# Nanobody variants against a bacterial inorganic pyrophosphatase

The target is inorganic pyrophosphatase from *Xanthomonas axonopodis* pv. *citri*.

Target sequence: MGLELVTSGKNLPEEINVVIEIPKDSEPVKYEVDKASGAIFVDRILSTPMRYPCNYGYVPNTLCGDGDPADVLVVLPLPLVPGSVVRCRPVGVLRMSDEAGSDEKILAVPIEKIFSGYAHIEDINQVSSHWMERIGHFFEHYKDLEKGKWVKLDGWGGAAEAKRILTESVERYNSDAP

Starting nanobody, numbered sequentially rather than by an antibody scheme: DVQLVESGGGLVQAGGSLRLSCAASGFNIRKWNTYWGRQAPGKGREWVSDIGGGDGTTYYASSVKGRFTISRDNAKNTLYLQMNNLKPEDTALYYCVKRLRRREGPEFVWGQGTQVTVSS

The two are predicted to dock like this:
Amino acid sequence: MGLELVTSGKNLPEEINVVIEIPKDSEPVKYEVDKASGAIFVDRILSTPMRYPCNYGYVPNTLCGDGDPADVLVVLPLPLVPGSVVRCRPVGVLRMSDEAGSDEKILAVPIEKIFSGYAHIEDINQVSSHWMERIGHFFEHYKDLEKGKWVKLDGWGGAAEAKRILTESVERYNSDAP
Amino acid sequence: DVQLVESGGGLVQAGGSLRLSCAASGFNIRKWNTYWGRQAPGKGREWVSDIGGGDGTTYYASSVKGRFTISRDNAKNTLYLQMNNLKPEDTALYYCVKRLRRREGPEFVWGQGTQVTVSS
């Protein structure tokens, strides 16, 4: 109902608002928030039985170079309800390519008030290899049964890179008028 | 109105080089992702290389990595593809692309393309 009023955050790029679309470990359904209605649409049923390893969503009022809001993977041991908004700190970025070109996913953790267990994480080198390996494996393979689709991982960037991407995405959003 | 106009195609012998240009209008090439694709006769479209808005991070398909270089001139709002060590399998219509969105079904603006023909 009020998702169109949710901003990118008050302390960008250090703190961001993430609208959750897909809960951690949910059934293989790709949900997407429809910007015009605010409703949560089913984009598709994934062809593989793989489940998203993280809560997945976007930062409102951002536009990345591909024309979409910034995509975010929120590391948390619990699933979040689709449509919920979680305040997060960016800590890294996963770079990848697919059949439609380059793609980037911001990696973030909730702010300390929401989950103190990750308060010590400020950069990608403090994220456990277990999380990074599971995330990488998911994105590399989740489209394996879809004809003509593929993903190649191009590596992980750190928090400084993630924050630069977010800053640019806000600037792009604010300056897309003629 | 977003427009993309390719140029620089032609006939070249195997092992040769060619530089393609894509003049962009209606958007700022510095801020937005743009890429080169190609389509060989009787084949589907193939992503070749892209360059990211902002910092200009580049990506390449494995078939062209090490031989092709994507670049841009922000002052001229122009995208380039330098193609070296060309092979007959590089023969294709080359076009530049701006993605409007990935969500809710991807939408693109395409150029008309420029033909590259590599003779053996």
């Amino acid at each position: 109902m009020g998702l169109e009023l949710v901003t990118s955050g008050k302390n960008l790029p250090e703190e961001i608002n993430v609208v959750i679309e897909i809960p951690k470990d949910s059934e293989p359904v790709k949900y997407e928030v429809d910007k015009a209605s605010g409703a949560i649409f089913v984009d598709r049923i994934l062809s593989t039985p793989m489940r998203y390893p993280c809560n997945y969503g976007y930062v409102p009022n951002t536009l990345c170079g591909d024309g979409d809001p910034a995509d975010v993977l929120v590391v948390l041991p619990l699933p979040l309800v689709p449509g919920s908004v979680v305040r997060c700190r960016p800590v890294g970025v996963l770079r990848m390519s697919d059949e439609a070109g380059s793609d980037e996913k911001i990696l973030a953790v909730p702010i300390e008030k929401i989950f103190s267990g990750y308060a010590h994480i400020e950069d990608i080198n403090q994220v456990s290899s277990h999380w990074m390996e599971r995330i990488g494996h998911f994105f590399e393979h989740y489209k394996d049964l879809e004809k003509g689709k593929w993903v190649k991982l191009d590596g992980w960037g750190g928090a400084a890179e993630a924050k630069r991407i977010l800053t640019e995405s806000v600037e792009r959003y604010n300056s897309d008028a003629p | 109105d977003v427009q993309l106009v390719e140029s620089g195609g032609g006939l070249v012998q195997a092992g040769g080089s060619l530089r393609l240009s894509c003049a962009a209008s209606g958007f700022n090439i510095r801020k937005w992702n743009t890429y080169w694709g190609r389509q060989a006769p009787g084949k589907g479209r193939e992503w070749v290389s892209d360059i990211g808005g902002g910092d200009g991070t580049t990506y390449y398909a494995s078939s062209v990595k090490g031989r092709f270089t994507i670049s841009r001139d922000n002052a001229k709002n122009t995208l380039y593809l330098q193609m070296n060590n060309l092979k007959p399998e590089d023969t294709a219509l080359y076009y530049c692309v701006k993605r409007l969105r990935r969500r809710e079904g991807p939408e693109f603006v395409w150029g008309q393309g420029t033909q590259v023909t590599v003779s053996s």

All structures and binding outcomes here are computed, and none has been tested by experiment.

## Trial 1: K31R, R99I and F108Y

Given K31R, R99I and F108Y, the binder will likely bind better than the starting design, whose placement is too uncertain to assign contacts. Arg31 in CDR1 forms a salt bridge with target Asp176 and hydrogen bonds to Ser175 and the Arg172 backbone. In CDR3, Ile99 grazes target Asp66 and Ala100, and Tyr108 just reaches Ala100. No mutation can be credited alone. The variant becomes the parent, the best design so far, on which further mutations are made.

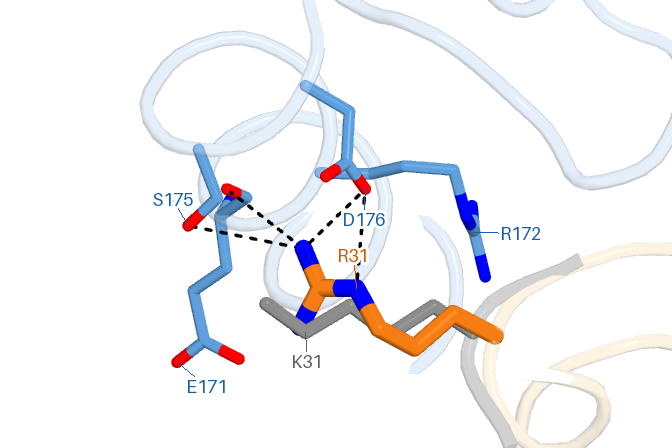
K31R, with the old side chain gray, the new one orange, and target Glu171, Arg172, Ser175 and Asp176 blue. The close-ups each come from a single predicted structure, whose polar contacts are dashed; some don't hold up in repeat predictions, and the text doesn't count them.

## Trial 2: Y59D

The binder is changed by Y59D, and the predicted consequence is impaired binding. In CDR2, Tyr59 rests against target Ser102 and Asp154. Aspartate instead hydrogen-bonds to target Ser97 and pairs with Lys152, but brings its negative charge near Asp154. Repulsion and lost aromatic packing may outweigh the new polar contacts. Tyr59 stays.

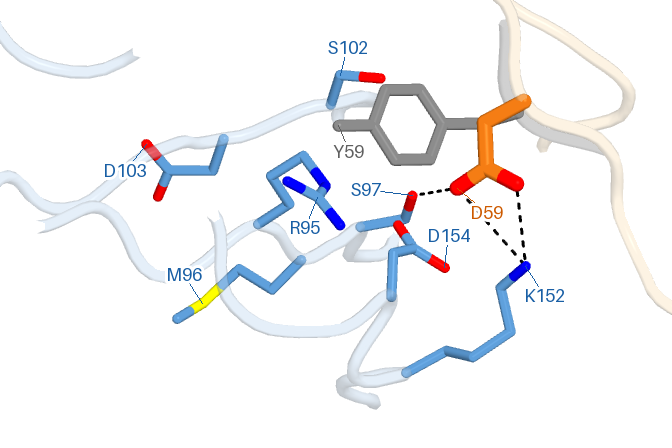
Y59D beside target Ser97, Ser102, Lys152 and Asp154.

## Trial 3: R103N

R103N is predicted to leave binding essentially unchanged. Arg103 in CDR3 forms a salt bridge with target Glu21 but lies near the positive Lys35. Asparagine gives up both, keeps the packing and backbone hydrogen bond to target Asp68, and adds a side-chain bond there. Binder Arg102 also gains contacts, so gains and losses may cancel. The parent is retained.

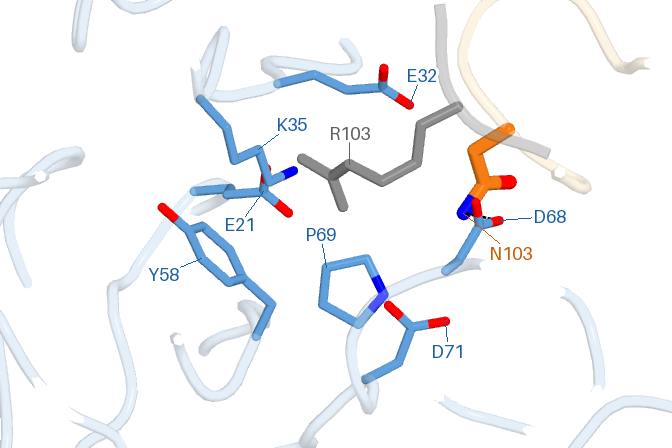
R103N with target Glu21, Lys35 and Asp68.

## Trial 4: G52T

If G52T is made, binding is expected to improve greatly. Gly52 in CDR2 has no stable target contact, and threonine only brushes target Ser102 and Glu104. Elsewhere, binder Tyr59 gains packing against target Glu104, while binder Tyr60 and Arg102 gain hydrogen bonds to Lys152 and Ala100, respectively. Threonine may act indirectly, steadying a loop that glycine leaves flexible. G52T is carried forward.

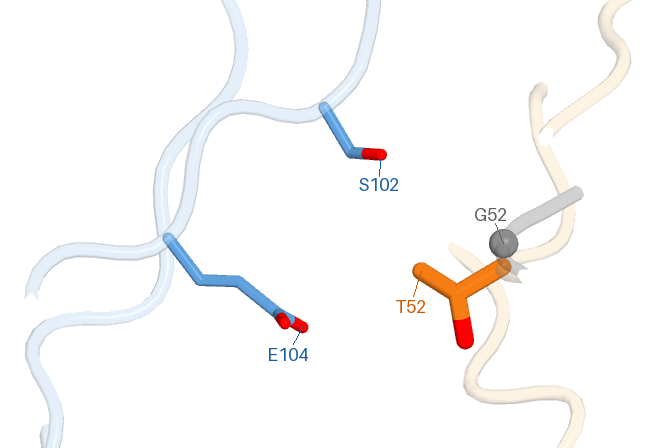
G52T next to target Ser102 and Glu104.

## Trial 5: D55E

The binder bearing D55E is predicted to hold the target better than the parent does. Both acids at this CDR2 position form a salt bridge with target Arg164 and a backbone hydrogen bond to Glu168, whose like charge lies close. The unchanged contacts do not explain the gain, although the longer glutamate might allow better geometry. D55E joins the parent.

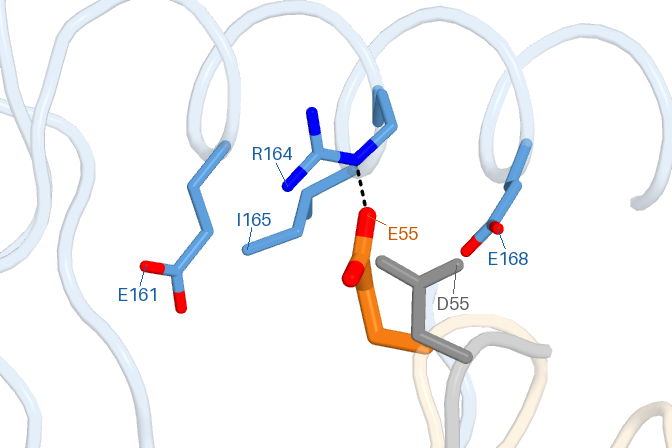
D55E among target Glu161, Arg164, Ile165 and Glu168.

## Trial 6: I29F, R101G and E104P

With I29F, R101G and E104P in place, modelled binding is weaker than for the parent. Position 29 in CDR1 makes no lasting contact in either form. In CDR3, Gly101 replaces arginine's glancing contacts with a main-chain hydrogen bond to target Asp66, and Pro104 removes a negative charge near target Asp34. However, binder Asn33 loses its hydrogen bond to target Ser102, and binder Glu55 its bonds to Arg164 and Glu168. These losses may dominate, but cannot be traced to one mutation. None is kept.

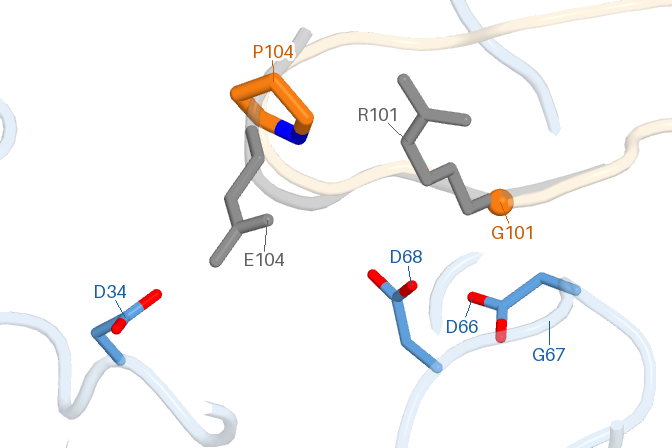
R101G and E104P with target Asp34, Asp66, Gly67 and Asp68.

## Trial 7: R102Y

Given R102Y, the binder is expected to bind far worse. Arg102 in CDR3 forms salt bridges with target Asp66, Asp98 and Asp103, and hydrogen-bonds to the backbone of Ala100, Gly101 and Ser102. The tyrosine variant cannot be placed reliably, plausibly because a neutral ring cannot replace a charged group that donates hydrogen bonds in several directions. Arg102 stays.

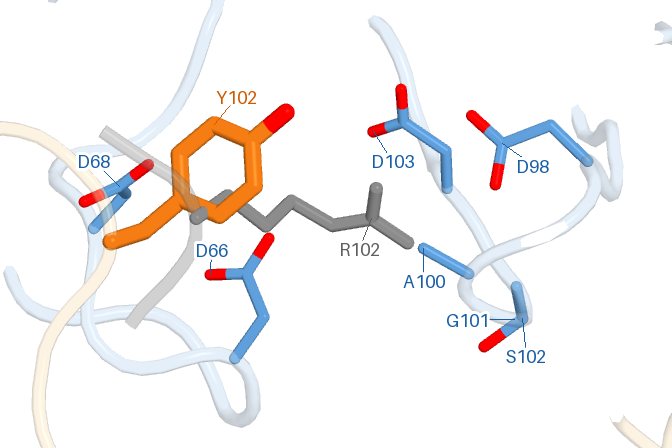
R102Y amid target Asp66, Asp98 and Ala100 through Asp103.

## Trial 8: T57R

The binder is changed by T57R, with no net effect on predicted binding. Thr57 in CDR2 lightly contacts target Arg95, Glu104 and Glu161. Arginine forms a salt bridge with Glu161 but lies against the like-charged Arg95, and binder Arg31 loses its bridge to target Asp176. These effects may offset one another, and the parent keeps Thr57.

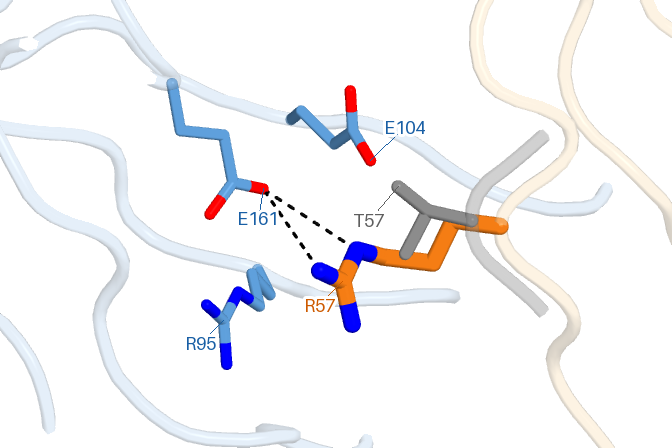
T57R near target Arg95, Glu104 and Glu161.

## Trial 9: W32K, I99K and R101Y

Together, W32K, I99K and R101Y are predicted to weaken binding severely. In the parent, Trp32 of CDR1 lies against target Leu63, Gly65, Arg172 and Asp176, Ile99 meets target Asp66, and Arg101 skims that same target loop. The variant has no dependable binding geometry. Replacing hydrophobic packing with lysines may be costly, though no mutation is tested alone. The parent stands.

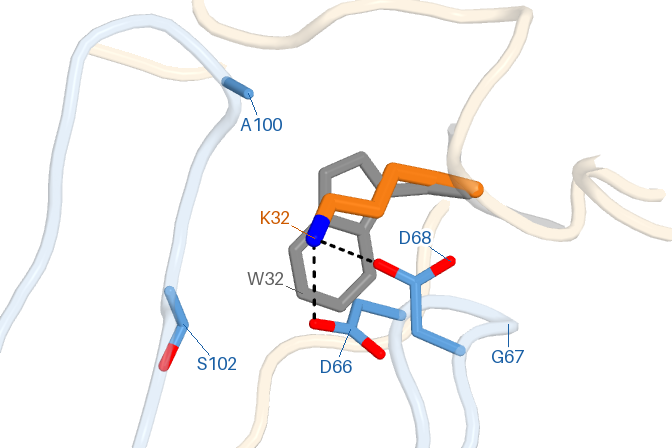
W32K, with the old binder laid onto the new pose, and target Asp66, Gly67, Asp68, Ala100 and Ser102.

## Trial 10: T52L

If T52L is made, binding is expected to be badly compromised. Leucine, like threonine, makes only marginal contact with target Ser102 and Glu104. Yet binder Asn33 and Glu55 lose hydrogen bonds, and binder Tyr59 loses its packing against target Met96. Since threonine far outperforms both glycine and leucine, the position appears to suit a compact side chain that supports the loop without displacing its neighbours. Thr52 is retained.

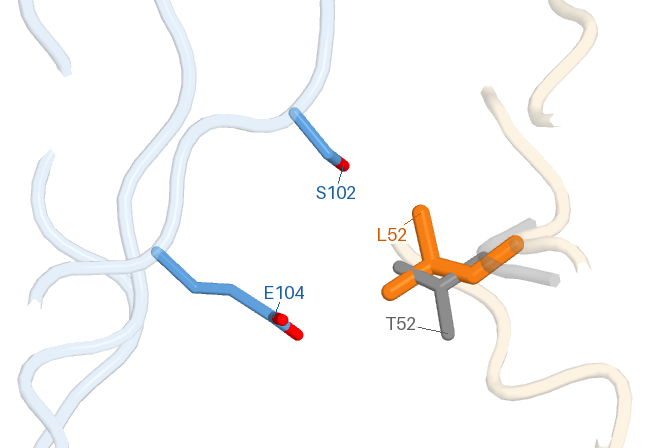
T52L next to target Ser102 and Glu104.

## Trial 11: R31K, G54R and R103H

The binder bearing R31K, G54R and R103H is predicted to hold the target far less well than the parent. In the parent, Arg31 pairs with target Asp176, Arg103 now pairs with target Glu21, Glu32 and Asp71, and Gly54 of CDR2 just reaches target Glu168 and Arg172. The variant's contacts are too uncertain to describe. Weakened charge pairing or crowding at position 54 could contribute, but the effects cannot be separated. All are discarded.

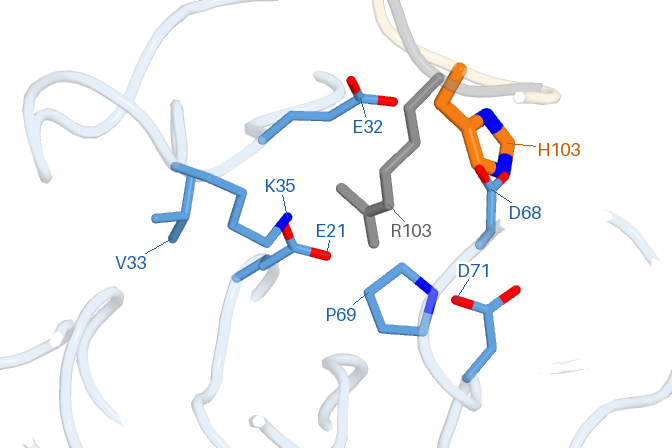
R103H with target Glu21, Glu32, Asp68 and Asp71.

## Trial 12: R102N

With R102N in place, computed binding is much weaker than for the parent. Asn102 touches and hydrogen-bonds to target Asp68, but lacks arginine's salt bridges to Asp66, Asp98 and Asp103 and its bonds to the target backbone. Taken with R102Y, this suggests that the acidic site needs positive charge and reach, beyond polarity or bulk. Arg102 remains.

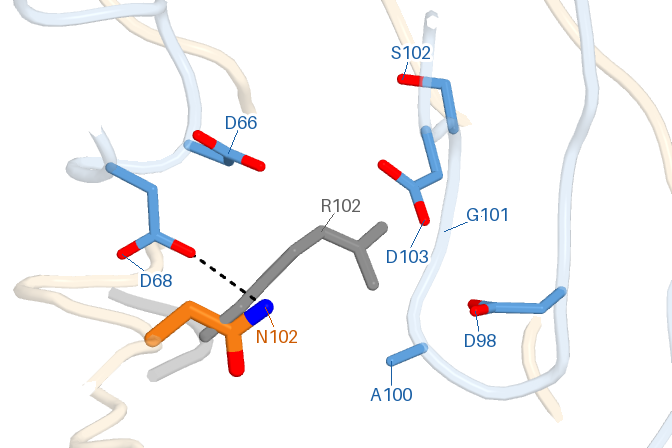
R102N among target Asp66, Asp68, Asp98 and Asp103.

## Trial 13: D50S

Given D50S, the binder is expected to bind far worse. Asp50 in CDR2 sits against target Ser102 and hydrogen-bonds to both its backbone and its side chain. Serine makes only faint contact with target Gly101 and Ser102, and binder Asn33 also loses its bond to Ser102. A short hydroxyl side chain probably cannot sustain the network that the carboxylate supports. Asp50 is kept.

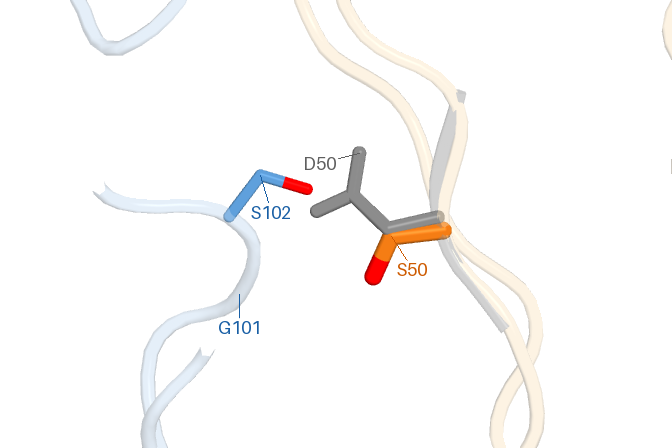
D50S beside target Gly101 and Ser102.

## Trial 14: T57I

The binder is changed by T57I, and a large impairment of binding is predicted. Of threonine's light contacts, isoleucine keeps only target Glu161. Despite some new contacts elsewhere, binder Asn33 and Asp50 lose hydrogen bonds to target Ser102, and binder Glu55 its backbone bond to Glu168. Because arginine is tolerated here, hydrophobicity amid charged residues is a likelier cause than size. Thr57 stays.

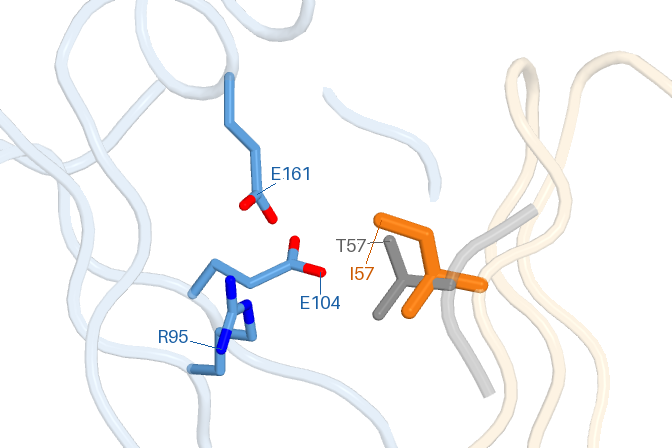
T57I near target Arg95, Glu104 and Glu161.

## The design with K31R, G52T, D55E, R99I and F108Y

The best design overall is the parent established in trial 5. It is predicted to bind far better than the start, and its interface is modelled with confidence.

Final sequence: DVQLVESGGGLVQAGGSLRLSCAASGFNIRRWNTYWGRQAPGKGREWVSDITGGEGTTYYASSVKGRFTISRDNAKNTLYLQMNNLKPEDTALYYCVKILRRREGPEYVWGQGTQVTVSS

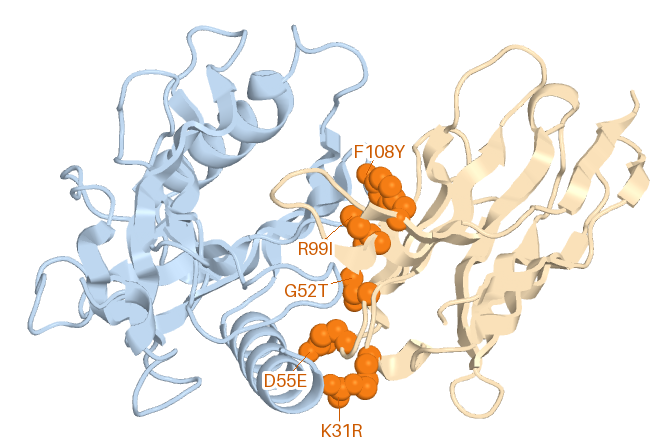
The whole final complex, with the target pale blue, the binder pale orange and side chains that differ from the start as orange spheres.

The predictions favor a binder that engages the target's acidic loops around Asp66 and Ser102. On the binder, this calls for arginine at 102 to meet the clustered aspartates, and for Asp50, accompanied by Asn33, to hydrogen-bond to target Ser102. The Asn33 bond disappears in several variants predicted to bind worse. Binder Arg103 adds salt bridges, although asparagine does about as well in an earlier parent.

Around this core, the favored binder has compact threonine at 52, a polar residue at 57, glutamate at 55 facing target Arg164, and aromatic packing from Tyr59. Binder Trp32, Tyr35, Trp47, Ile99 and Tyr108 supply further packing, and Arg31 pairs with target Asp176, though their individual contributions are untested.

The predictions argue against neutral replacements at 102, serine at 50, glycine or leucine at 52, isoleucine at 57 and aspartate at 59. They also give little reason to add a salt bridge that brings a like charge close and costs existing contacts.